# Editing a minibinder against the iron-only hydrogenase system regulator

Target, the bacterial iron-only hydrogenase system regulator: MTTTIIGVTLENRVETAVEFQKLITKFGCEIRTRIGLHPSREDICLNRGIVLLEVNGEAELLKEELSKQWEIQTMEFEL

Starting binder: GPKVVVLLHISIFSDDPVKASVTIDKDGNAIVRVTINGKEEVFILKKPGDLEVKTLKTKNGTFTIIVSRRVLRDGNIVIDVDIIKD

Predicted starting complex, target first:
Amino acid sequence: MTTTIIGVTLENRVETAVEFQKLITKFGCEIRTRIGLHPSREDICLNRGIVLLEVNGEAELLKEELSKQWEIQTMEFEL
Amino acid sequence: GPKVVVLLHISIFSDDPVKASVTIDKDGNAIVRVTINGKEEVFILKKPGDLEVKTLKTKNGTFTIIVSRRVLRDGNIVIDVDIIKD
Repeated sequence: MTTTIIGVTLENRVETAVEFQKLITKFGCEIRTRIGLHPSREDICLNRGIVLLEVNGEAELLKEELSKQWEIQTMEFEL
Repeated sequence: GPKVVVLLHISIFSDDPVKASVTIDKDGNAIVRVTINGKEEVFILKKPGDLEVKTLKTKNGTFTIIVSRRVLRDGNIVIDVDIIKD
């Protein structure tokens, strides 16, 4: 089974966050884990963040849809 | 029978103190309570696919809270909570 980790860079904006959450809710049965990361400390402007998504099995449609609007990076593991 | 687990996934783009909890009531509704800086908002998500957005004004700023409900292939429930400081 292929496990894909999708890293998504998000802007700290409400409209974009709502669009993102609607998309991953649509693919909800494929996304087991979602983790939000703060990549910077208080002395750095927090205008972007990272979300990691764990997808077990088919991830290609989700990756395609995410990449239309967000920067993504992926890692694949065979488990 | 398979065990159903409720997973609470929180993403916070703020250093402010946050607490969140979820309870599934007898009708299967997810009751989600989010506290930011001592102020609480409550969300009721009745089925997979539900998504709610609320604004919470606190002494330290205004926050947008996005809460959504989904179900995994194994039947487990996931509640996603996103908190953004305006």

Every structure and binding effect described here was predicted by computation, not measured.

## S to T at position 14, I to W at position 66

This variant seemed, in prediction, to bind less strongly than the current lead, the starting design. Binder I66 had rested against target A17, V18 and Q21, while S14 had no lasting contact. The variant could not be placed reliably. Tryptophan may have crowded that helix face, though neither edit was tested alone.

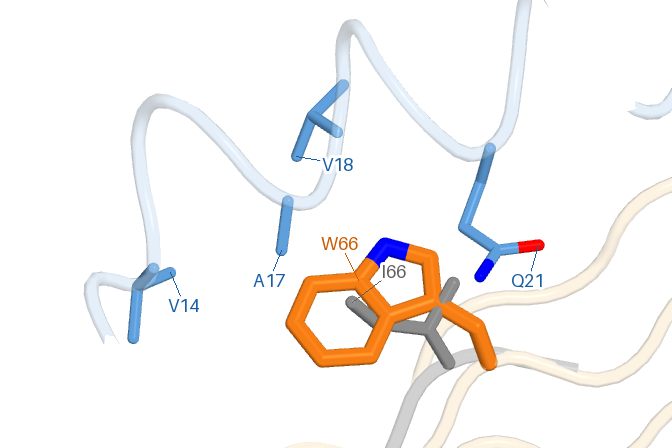
I to W at position 66 near target V14, A17, V18 and Q21, with the old side chain gray, the new one orange and target residues blue. Throughout, dashed lines are the polar contacts of just the one model drawn; only those that persist from model to model count as bonds in the text.

## F to N at position 13, R to M at position 73

Predicted binding was about unchanged, so the current lead stayed. Binder F13 had touched target N12, H38 and G49; asparagine kept only H38. Methionine met target C29 as arginine had. Target R34 gained a hydrogen bond from binder S11 but lost bonds to binder H9, D80 and V81, perhaps an even trade overall.

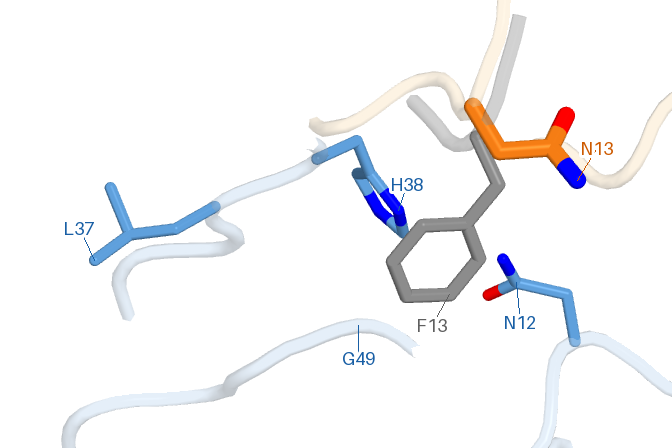
F to N at position 13, with target N12, L37, H38 and G49.

## I to S at position 12, L to V at position 72

With these edits, the binder was expected to grip more loosely than the current lead, and no dependable complex emerged. Binder I12 had made a backbone hydrogen bond to target H38, and L72 had leaned on target R32. Both replacements removed hydrophobic bulk, and either could have been responsible.

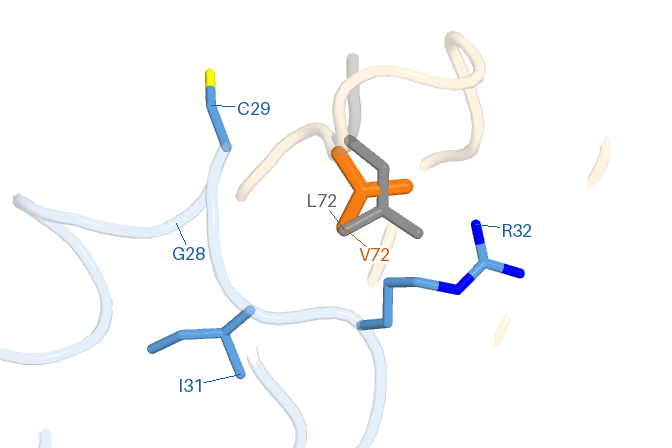
L to V at position 72, with target G28, C29, I31 and R32.

## H to F at position 9, K to R at position 85

The modelled complex held about as tightly as the current lead's, and neither edit was kept. Binder H9 had contacted target T33 and R34, with a backbone hydrogen bond to the latter; phenylalanine retained only T33. Binder K85 had merely grazed target N12, and arginine found no steady partner. Neither original side chain appeared essential.

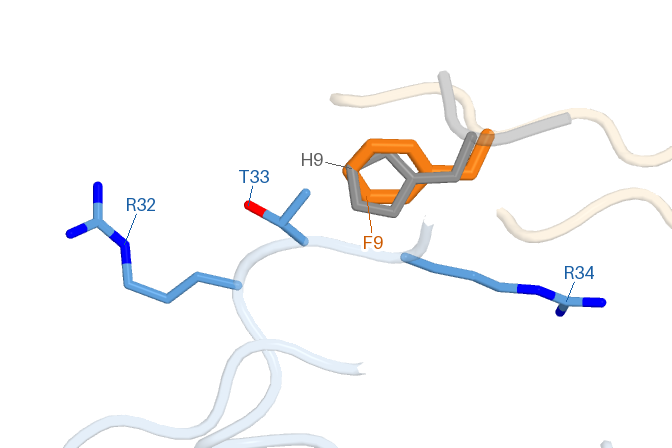
H to F at position 9, with target R32, T33 and R34.

## L to D at position 51

This variant was predicted to bind worse than the current lead. Binder L51 had lain against target Q21 and K22, and with aspartate the binding position became uncertain. A carboxylate near lysine can look attractive, but leucine probably suited the hydrocarbon stems of these side chains better.

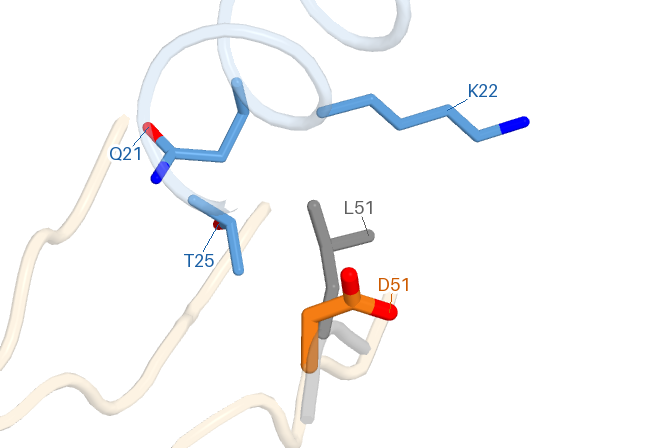
L to D at position 51, with target Q21, K22 and T25.

## S to P at position 14, D to N at position 80

The variant engaged the target less strongly than the current lead in the prediction, with no trustworthy placement. Binder D80 had hydrogen-bonded to target Q21 and formed a salt bridge with R34. Asparagine removed its charge, while proline could have distorted the binder's loop; this pair could not separate those effects.

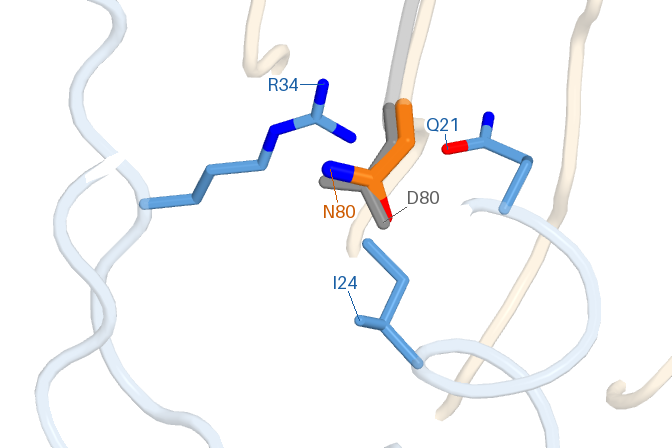
D to N at position 80, with target Q21, I24 and R34.

## V to T at position 53

Modelled binding seemed about as strong as the current lead's, and the edit was dropped. Valine and the similarly shaped threonine both only brushed target V18, so the added hydroxyl probably had little to gain or disturb.

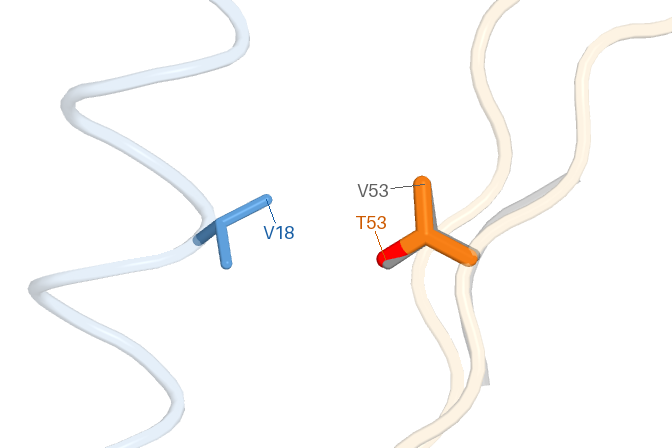
V to T at position 53, with target V18.

## R to M at position 73, D to L at position 80

Predicted binding deteriorated relative to the current lead, and the complex was poorly defined. Methionine at binder position 73, beside target C29, had been tolerated in an earlier pair. Suspicion therefore fell on leucine, which could not reproduce aspartate's polar bonds to target Q21 and R34.

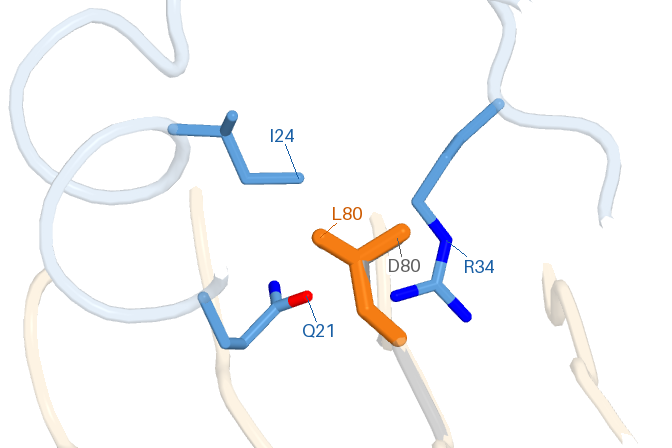
D to L at position 80, laid onto the earlier design's pose, with target Q21, I24 and R34.

## H to N at position 9

Once this edit was made, the computed grip roughly matched the current lead's, and it was not kept. Asparagine only skimmed target R32, T33 and R34, giving up histidine's closer contacts. Binder D80 also lost its salt bridge to target R34, while binder L72 reached target C29. Position 9 again looked permissive.

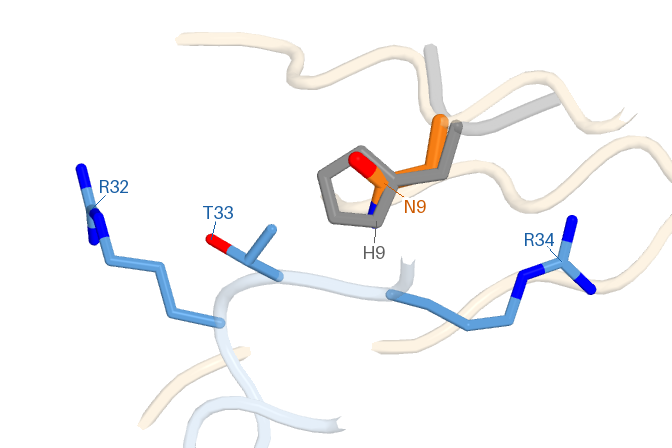
H to N at position 9, with target R32, T33 and R34.

## D to N at position 80

The predicted complex was weaker than the current lead's and had no reliable arrangement. Made alone, this nearly shape-preserving edit suggested that a negative charge mattered between target Q21 and R34. The binder's D80 salt bridge was not the whole explanation, since other variants had lost it without penalty.

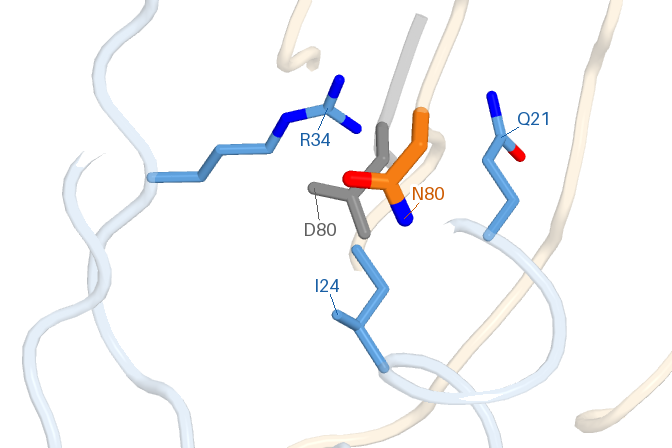
D to N at position 80, with target Q21, I24 and R34.

## D to T at position 15

The model suggested much the same binding as the current lead, which stayed in place. Neither side chain in this binder loop made a persistent contact with the target, consistent with a position that contributed little.

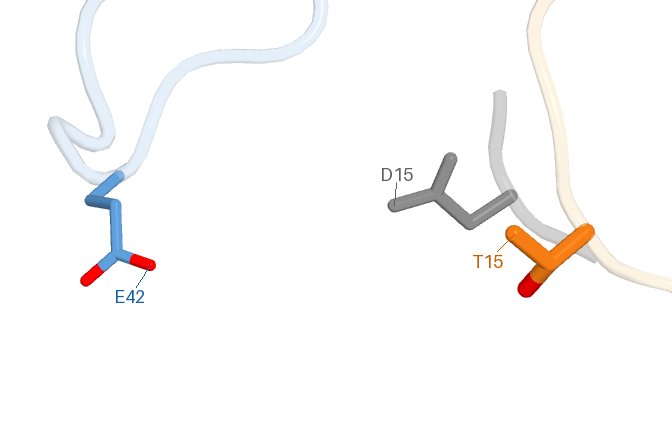
D to T at position 15, with target E42.

## L to Y at position 72

This variant was predicted to engage the target far more strongly and became the current lead. Leucine had reached only target R32. Tyrosine spread across target C29, E30, I31 and R32 and hydrogen-bonded to N56. Its broad ring and polar tip probably suited this junction of helix and strand. Elsewhere, binder L7 took over contacts with target T33 and R34 that binder H9 had made.

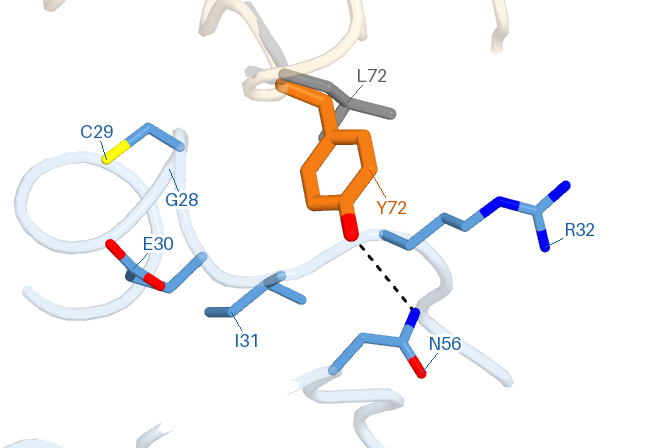
L to Y at position 72, with target G28, C29, E30, I31, R32 and N56.

## F to N at position 13, R to K at position 73

This pair seemed to strengthen predicted binding and became the current lead. Binder position 13 exchanged a contact with target P39 for one with H38. Lysine preserved arginine's interactions in the tyrosine-bearing design: a salt bridge to target E30 and hydrogen bonds to the backbone of C29 and N56. Binder H9 and S11 engaged target R34 as binder L7 withdrew. Neither edit could be credited alone.

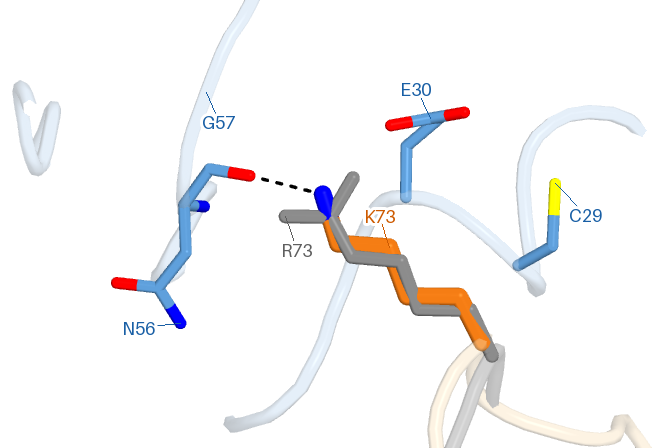
R to K at position 73, with target C29, E30, N56 and G57.

## L to Y at position 51

Computed binding fell far below the current lead's. Tyrosine kept leucine's contact with target K22 but lost Q21. Together with the aspartate result, this suggested that the helix surface preferred a medium-sized aliphatic side chain to either a charge or a large ring.

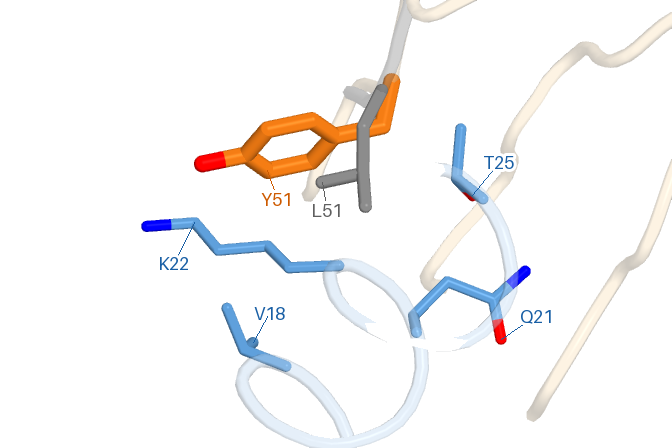
L to Y at position 51, with target V18, Q21, K22 and T25.

## H to N at position 9, Y to D at position 72

With both edits, the expected grip was far looser than the current lead's, and no credible binding mode remained. Asparagine at binder position 9, near target T33 and R34, had been tolerated in the starting design, making aspartate the likelier cause. It removed the ring spanning target C29 to R32 and introduced negative charge near target E30.

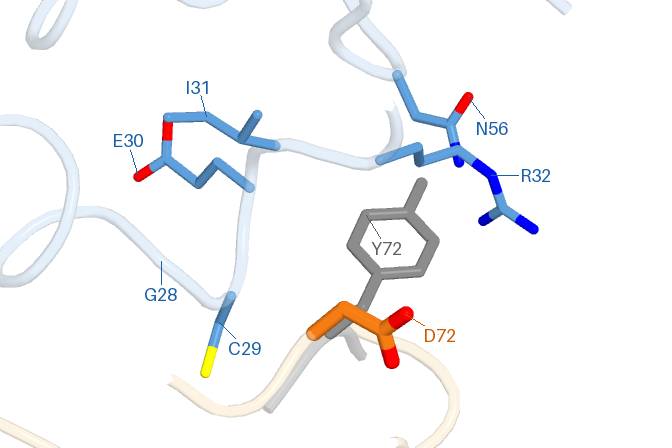
Y to D at position 72, with target G28, C29, E30, I31, R32 and N56.

## S to A at position 68

The modelled complex was tighter, and this variant became the current lead. Serine had hydrogen-bonded to target Q21 and T25. Alanine gave up both bonds but still touched Q21, and binder D80 gained close contact with that residue. The contacts did not fully explain the gain; perhaps the hydroxyl's bonds had not repaid the cost of shedding water.

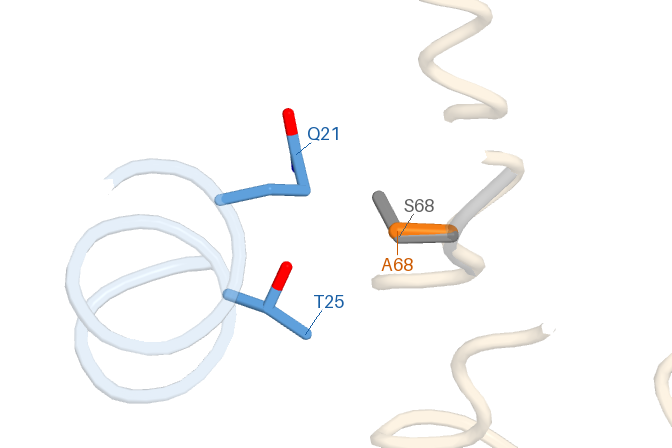
S to A at position 68, with target Q21 and T25.

## The final design

The best design carried F to N at position 13, S to A at position 68, L to Y at position 72 and R to K at position 73. It was predicted to bind far better than the start, with a confidently modelled interface.

Final binder: GPKVVVLLHISINSDDPVKASVTIDKDGNAIVRVTINGKEEVFILKKPGDLEVKTLKTKNGTFTIIVARRVYKDGNIVIDVDIIKD

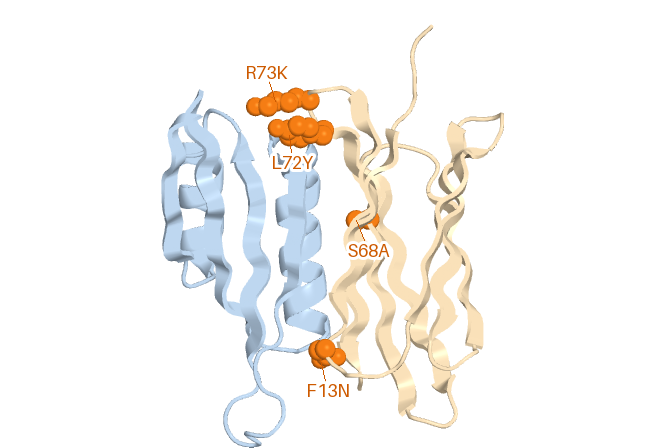
The whole final complex, with the target pale blue, the binder pale orange and side chains that differ from the start as orange spheres.

## What this target wants from a binder

The predictions favored tyrosine at binder position 72, covering target C29 to R32 and bonding to N56. Beside it, a positive side chain at position 73 paired with target E30, and binder R70, never varied, bonded to the backbone of target G28 and I31.

Along the target helix from V14 to K22, the favored surface was aliphatic and modest in size: binder L51, I66 and A68, supported by the untested T64 and I84. Target Q21 and R34 favored aspartate at binder position 80, with binder D82 supplying the final salt bridge to R34. Binder positions 9, 15, 53 and 85 tolerated the replacements tried.

The predictions argued against aspartate or tyrosine at binder position 51 and against neutralizing position 80. Less certainly, because these edits came in pairs, they also disfavored tryptophan at position 66 and a small or acidic side chain at position 72.